# Reading substitutions in a nanobody against a DUF551 protein

The target is a DUF551 domain-containing protein from Rhizobiaceae: MTDSKKIDDGGPAWSPIATADKDADRMLLGIVRNDVLEEVHIGGYRYAINDDEVSCWWSDQADDEVVPTHWAPMIPFAARKAGAQ

The starting nanobody, numbered sequentially along its chain, is: QVQLVESGGGSVQAGGSLRLSCAASGRTSSIKAMAWFRQAPGKERENVAVIFWNGGSTYYAESVKGRFTISRDNAKNTVYLQMNSLKPEDTAVYYCAARERGSLYIKDEDEYDYWGQGTQVTVSS

Folding the sequences together gives this model.
Amino acid sequence: MTDSKKIDDGGPAWSPIATADKDADRMLLGIVRNDVLEEVHIGGYRYAINDDEVSCWWSDQADDEVVPTHWAPMIPFAARKAGAQ
Amino acid sequence: QVQLVESGGGSVQAGGSLRLSCAASGRTSSIKAMAWFRQAPGKERENVAVIFWNGGSTYYAESVKGRFTISRDNAKNTVYLQMNSLKPEDTAVYYCAARERGSLYIKDEDEYDYWGQGTQVTVSS
């Protein structure tokens, strides 16, 4: 049971951006270059609402357009209990 | 803060080509998008093309799609507008603009903080 929970090694499950659900509100957006994950953003695909807007992948923390290569689901946070045997 | 200087305007016959340049200087690391706008005599200023500075995605007005190309030289902090197959209707003062804020409203001139002085493009029939 404990061996199957490698949470500290359980990085994001990266998939090619072409497989992303553009209707999902938030995901991890990754930029991989030369087999290196160079950037990670929290964001998603944002659709234009009116004629003055454009639709694109967007980073919420950078407040800017991004061109991701990969995506992953958001990772739930789970704090470790101190003193557990 | 940011200074923008356009160049490359001039007169050309219909069907010709021109390349506009816009050199950005100053605190350019804060720029999130750059754009070209134009204003023909007696008309309101309109968006022509936009480039996101970091991601590099480009957008065009319908009237110029397939004829105009916006691009960036990362080393020179310079944005270009390659204008091909020019028509008399393209005659206008062309302005370079830059903004520091993030927004999907990339065609709204009110979203741009810095403007060049403009360069005249005249296309004769």

All structures and binding outcomes here are computed predictions, and none has been checked by experiment.

## Round 1: S57->Y + Y59->H + I106->M

Would this variant bind better or worse than the starting design? Worse, by prediction. Originally, binder S57 in CDR2 hydrogen-bonds to target E65, and binder Y59 to the backbone of target S55. Both Y59 and I106, in CDR3, rest against target V54. The variant cannot be placed reliably, so the start remains the working design.

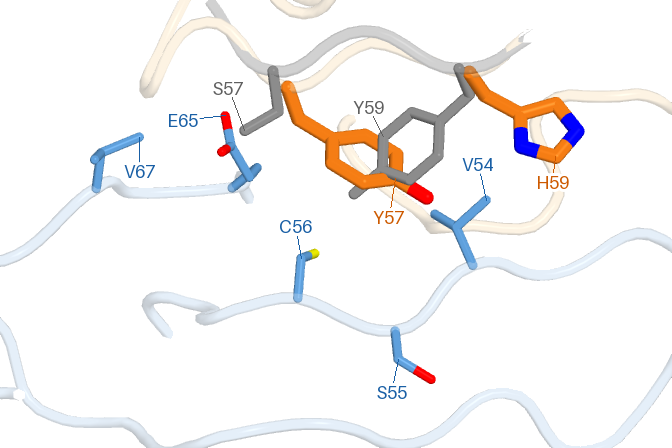
S57->Y + Y59->H overlaid on the earlier pose, with old side chains gray, new ones orange and target residues, including V54, S55 and E65, blue. Each close-up shows one of several predicted models, with close polar atoms joined by dashes; the text follows the consensus of the predictions, so the two can differ.

## Round 2: F52->L + N54->G

Does this variant retain less affinity than the working design? Yes, it is predicted to retain less. In CDR2, binder F52 lies against target V54, W58 and E65, while binder N54 hydrogen-bonds to target D64. No dependable complex emerges, perhaps because leucine covers less surface and glycine has no side chain to bond with.

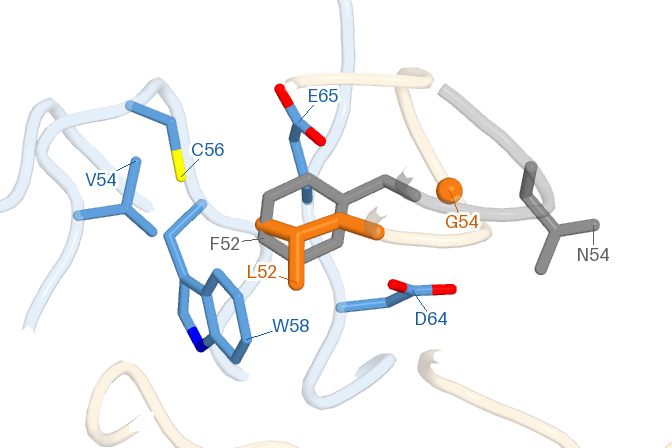
F52->L + N54->G beside target V54, W58, D64 and E65.

## Round 3: N54->L + L104->Q

Is complex formation favoured or disfavoured by this pair? Disfavoured, in the model. Binder L104 in CDR3 nestles against target E53 and W58 and pairs its backbone with target V54. Glutamine makes that position polar, while leucine cannot supply binder N54's hydrogen bond. Either could matter, and the new arrangement is uncertain.

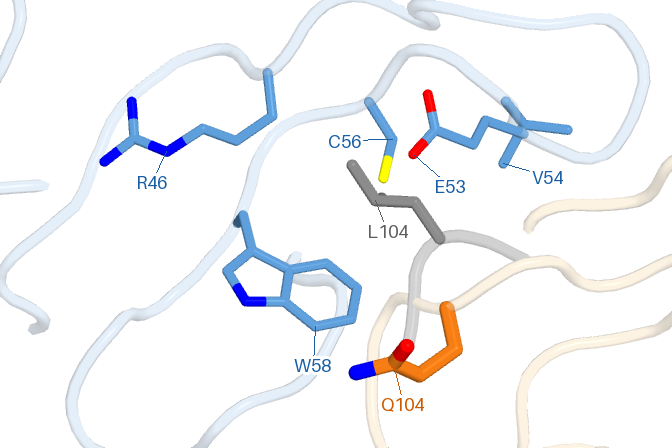
L104->Q overlaid on the earlier pose, near target E53, V54 and W58.

## Round 4: L104->K

Gain, loss or no change from L104->K? A predicted loss, with no trustworthy placement. A positive charge might seem suited to target E53, but the binder's leucine also touches target W58. This lone substitution suggests that nonpolar packing matters more here than charge.

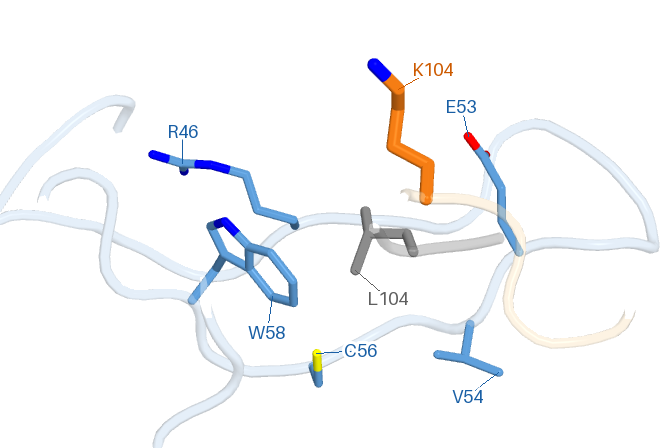
L104->K overlaid on the earlier pose, near target R46, E53 and W58.

## Round 5: L104->R + I106->L

Would this pair help or hurt the interaction? It is expected to hurt. Binder I106 pairs its backbone with target D52 and touches target V54. The new contacts are unresolved, but leucine lacks the beta branching that favours an extended backbone, and arginine brings charge to the position beside target W58.

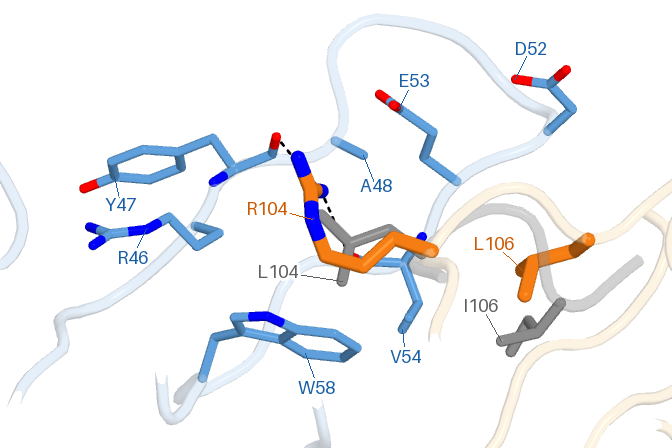
L104->R + I106->L beside target D52, E53, V54 and W58.

## Round 6: N54->K + Y105->R + D108->G

What verdict would you give these substitutions? Favourable; predicted binding rises greatly, and this becomes the working design.

Binder position 54 trades a hydrogen bond to target D64 for a salt bridge with target E39. In CDR3, R105 gives up tyrosine's hydrogen bonds to target N50 and E53, still lies against target D52 and E53, and forms a salt bridge with D52. Binder G108 removes a negative charge near that same aspartate and only grazes it. All three plausibly suit this acidic surface, though their contributions cannot be separated.

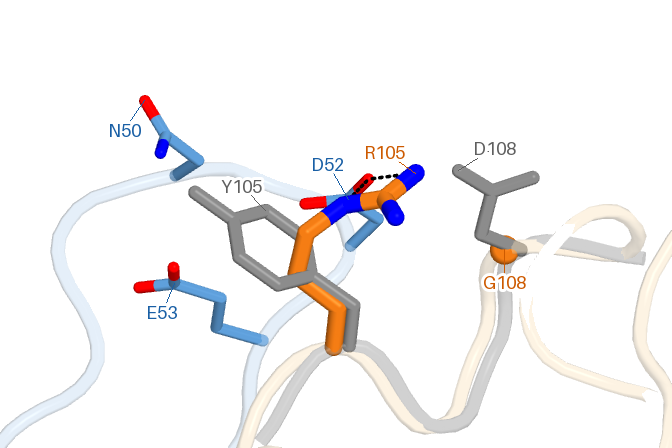
Y105->R + D108->G beside target N50, D52 and E53.

## Round 7: K32->D + Y59->Q + S103->L

Would this variant bind better or worse than the working design? Far worse, by prediction, with no clear binding geometry. Binder K32 in CDR1 hydrogen-bonds to the backbone of target A62 and D63 and touches D64, so aspartate there probably meets repulsion. The binder also loses Y59's ring and enlarges S103, which only brushes target W58.

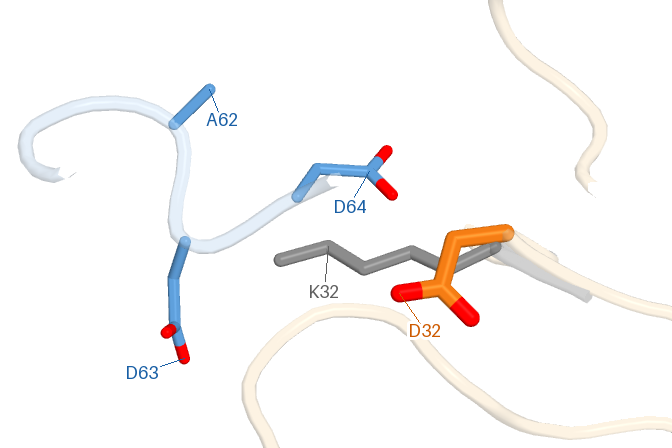
K32->D overlaid on the earlier pose, near target A62, D63 and D64.

## Round 8: L104->F + K107->R

Does this variant retain less affinity? Yes, far less is predicted. Binder F104 keeps leucine's contacts with target R46, E53, V54 and W58. Binder R107 keeps lysine's backbone pairing with target D52 and adds a hydrogen bond to the backbone of target D51. Binder F52 loses touch with target C56, but the contacts hardly explain so large a drop.

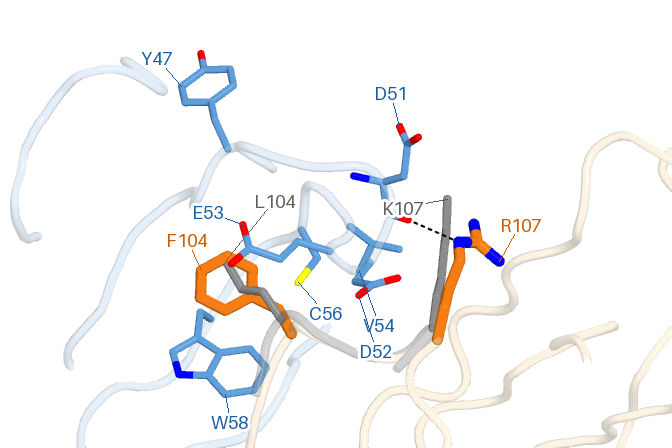
L104->F + K107->R beside target D51, D52, E53 and W58.

## Round 9: S57->K + R105->E + K107->S

Is complex formation favoured or disfavoured here? Strongly disfavoured in the model, which finds no reliable fit. Glutamate replaces binder R105's salt bridge to target D52 with a likely repulsion. Binder S57's hydrogen bond to target E65 and binder K107's packing against target D52 may suffer too.

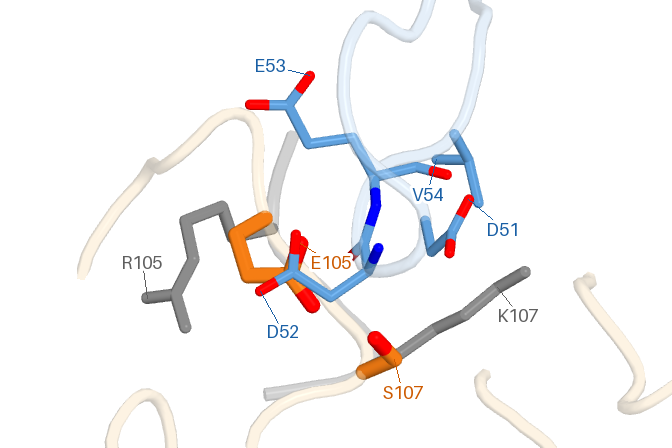
R105->E + K107->S overlaid on the earlier pose, near target D51, D52 and E53.

## Round 10: Y59->N + I106->L

Gain, loss or no change from this pair? A large computed loss. Binder Y59 and I106 both lean on target V54. Shrinking one and reshaping the other may loosen that nonpolar cluster, although the variant's structure is too uncertain to show it.

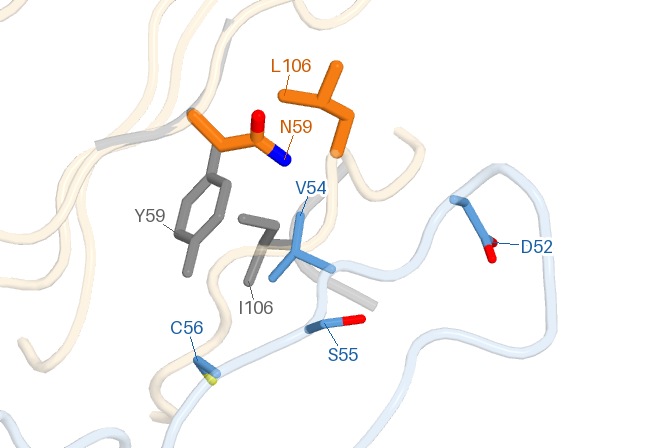
Y59->N + I106->L overlaid on the earlier pose, near target D52, V54 and S55.

## Round 11: K54->A + R105->Y

Would these substitutions help or hurt? They are predicted to hurt badly, leaving no convincing complex. The binder gives up the side chains that form salt bridges with target E39 and D52, which supports the idea that these charges contribute to the gain in round 6.

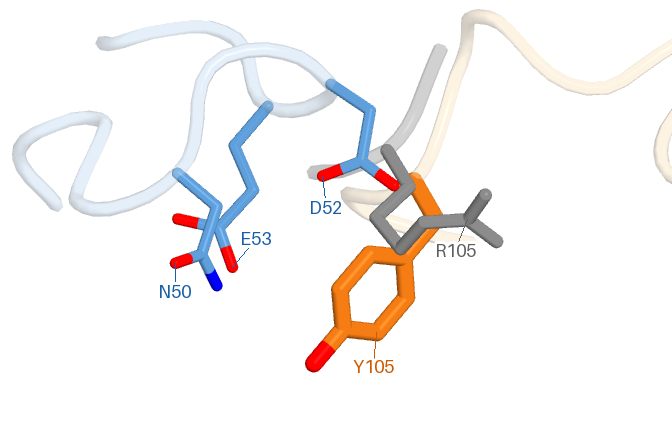
R105->Y beside target N50, D52 and E53.

## Round 12: F52->P

What verdict would you give F52->P? Unfavourable; modelled binding falls sharply. In the working design, binder F52 spans target V54, C56, W58 and E65. Proline removes that aromatic surface and may distort CDR2, either of which could explain why no settled pose appears.

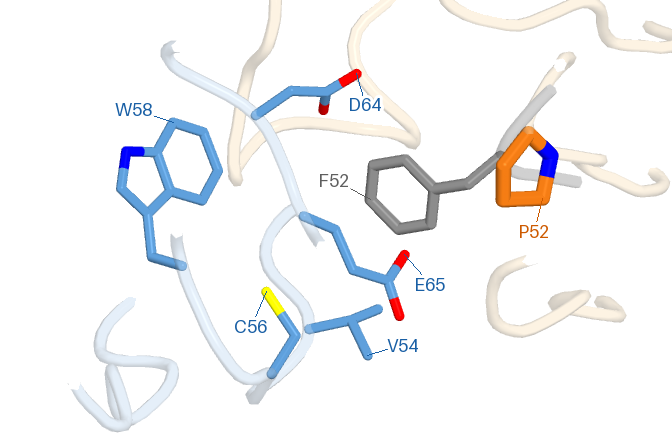
F52->P beside target V54, C56, W58 and E65.

## Round 13: K32->R + G55->P + L104->G

Would this variant bind better or worse? Far worse, in the prediction, and its placement is doubtful. Glycine strips away binder L104's packing against target R46, E53 and W58. Proline constrains binder position 55, which skims target E65 and V67, while arginine may disturb binder K32's hydrogen bonds. The blame cannot be apportioned.

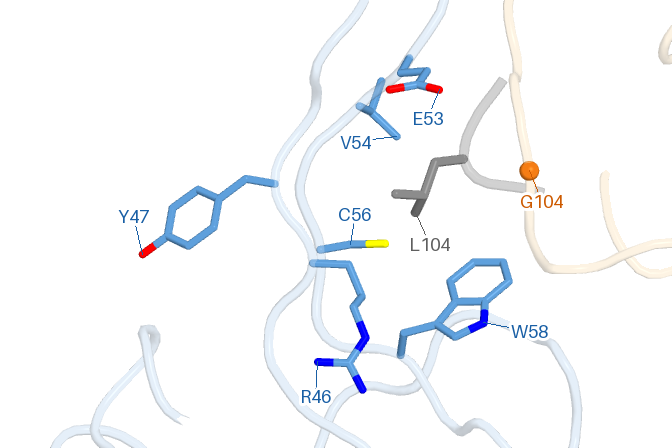
L104->G overlaid on the earlier pose, near target R46, E53 and W58.

## Round 14: G102->A + L104->E + R105->Q

Does this variant retain less affinity? Yes, much less is expected. The binder gains an acid near target E53, loses the charge that pairs with target D52, and adds bulk where G102 lightly meets target W58 and D63. Without a credible pose, charge mismatch is only a plausible explanation.

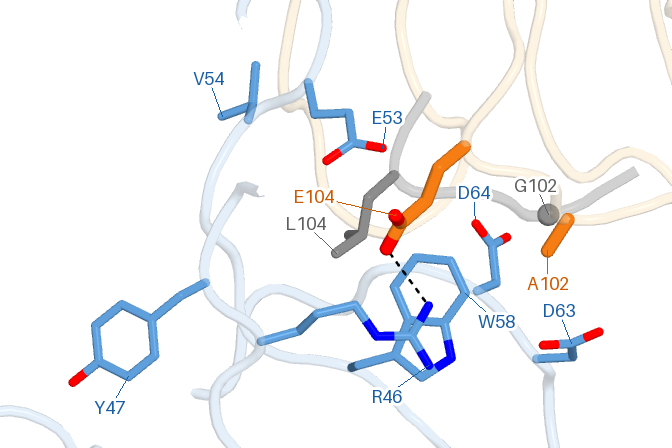
G102->A + L104->E beside target E53, W58 and D63.

## Round 15: G55->A + S57->N + S103->A

Is complex formation favoured or disfavoured by this trio? Heavily disfavoured, as computed. Binder A55 now presses on target E65, binder N57 keeps serine's hydrogen bond to it, and binder Y59 gains one. Binder A103 still only grazes target W58.

Elsewhere, binder F52 loses its contact with target C56, and binder Y59 and K107 lose their hydrogen bonds to the backbones of target S55 and D52, respectively. Extra contact around E65 apparently comes at the expense of the wider fit.

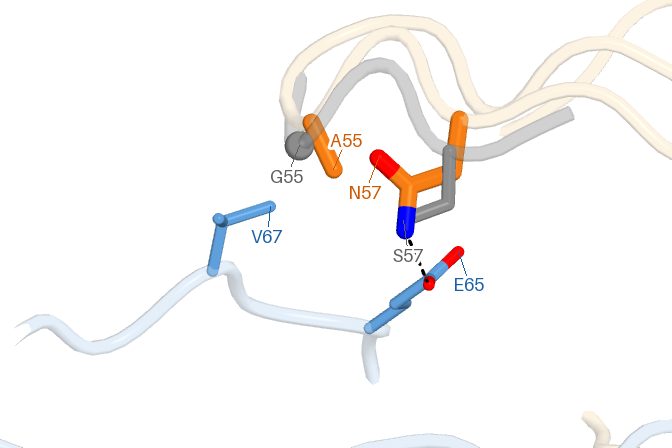
G55->A + S57->N beside target E65 and V67.

## Round 16: G102->S + G108->Q

Gain, loss or no change from replacing these glycines? A large predicted loss, with no well-defined complex. Binder G102 scarcely reaches target W58 and D63, and binder G108 only skims target D52, so lost contacts explain little. CDR3 may need glycine's small size or flexibility.

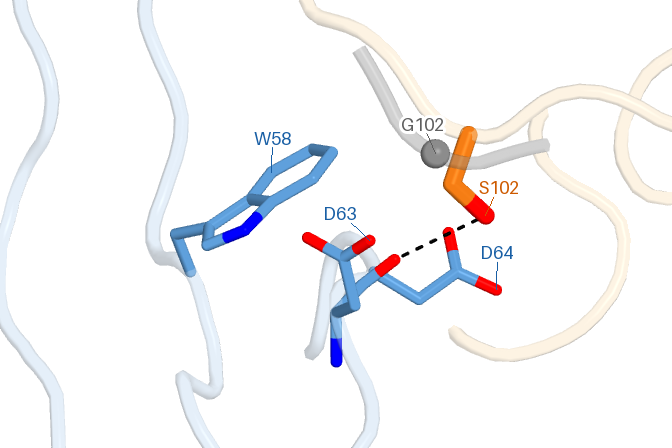
G102->S beside target W58, D63 and D64.

## Round 17: R99->K

Would R99->K help or hurt? It helps, by prediction, and joins the working design. Neither side chain at this CDR3 position makes lasting contact with the target. Binder K32 loses its hydrogen bond to the backbone of target D63, and binder D110 comes near the like-charged target D52, so the contacts do not explain the gain.

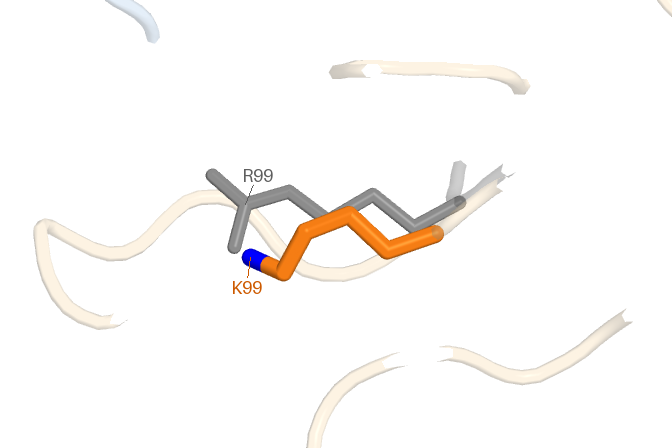
R99->K, with no target residue close enough to draw.

## Round 18: L104->I + I106->V

What verdict would you give this pair? Favourable; predicted binding goes up, and both substitutions are kept. Binder I104 preserves the packing against target R46, E53 and W58 and the backbone pairing with target V54. Binder V106 still pairs with target D52 and touches V54. Binder D110 no longer sits close to target D52, which may ease repulsion, and beta branching at both positions may suit the extended backbone.

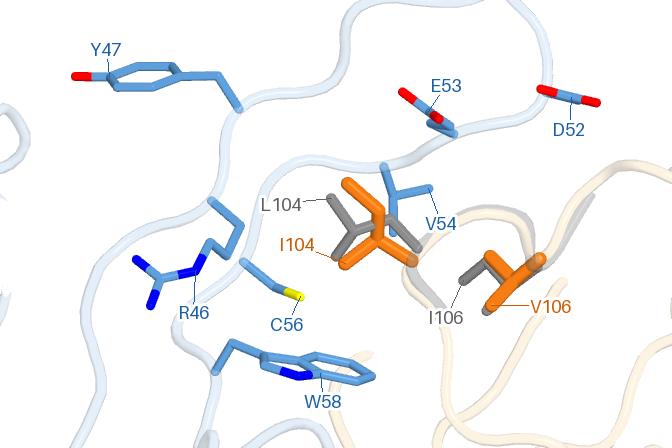
L104->I + I106->V beside target R46, D52, E53, V54 and W58.

## What this target wants

The best design carries N54->K + R99->K + L104->I + Y105->R + I106->V + D108->G and is predicted to bind far better than the start, with a confidently modelled interface: QVQLVESGGGSVQAGGSLRLSCAASGRTSSIKAMAWFRQAPGKERENVAVIFWKGGSTYYAESVKGRFTISRDNAKNTVYLQMNSLKPEDTAVYYCAAKERGSIRVKGEDEYDYWGQGTQVTVSS

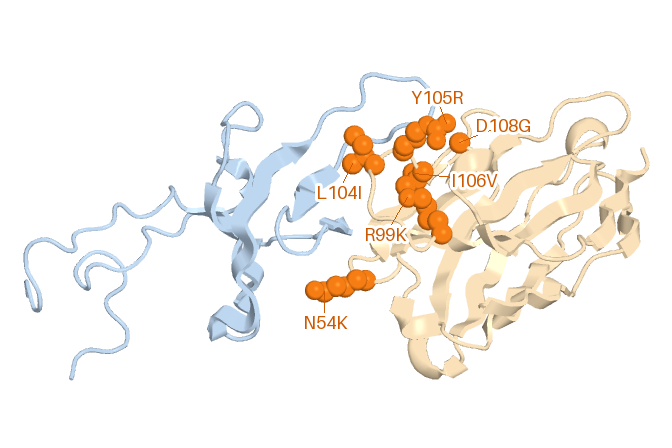
The final complex, with the target pale blue, the binder pale orange and side chains that differ from the start as orange spheres.

The predictions favour positive binder side chains at particular acidic spots: K32 at target D64, K54 at target E39 and R105 at target D52. They also favour aromatic binder F52 and Y59 around target V54, and small, polar binder S57 beside target E65. In CDR3, aliphatic I104 and V106 join K107 in pairing with the target's backbone, while K99 helps for reasons unseen.

They disfavour lysine at binder position 104 and proline at 52, each tested alone. Combined substitutions suggest also avoiding acids facing the target's acidic residues, polar or aromatic replacements at binder position 104, and larger residues in place of binder G55 and G102.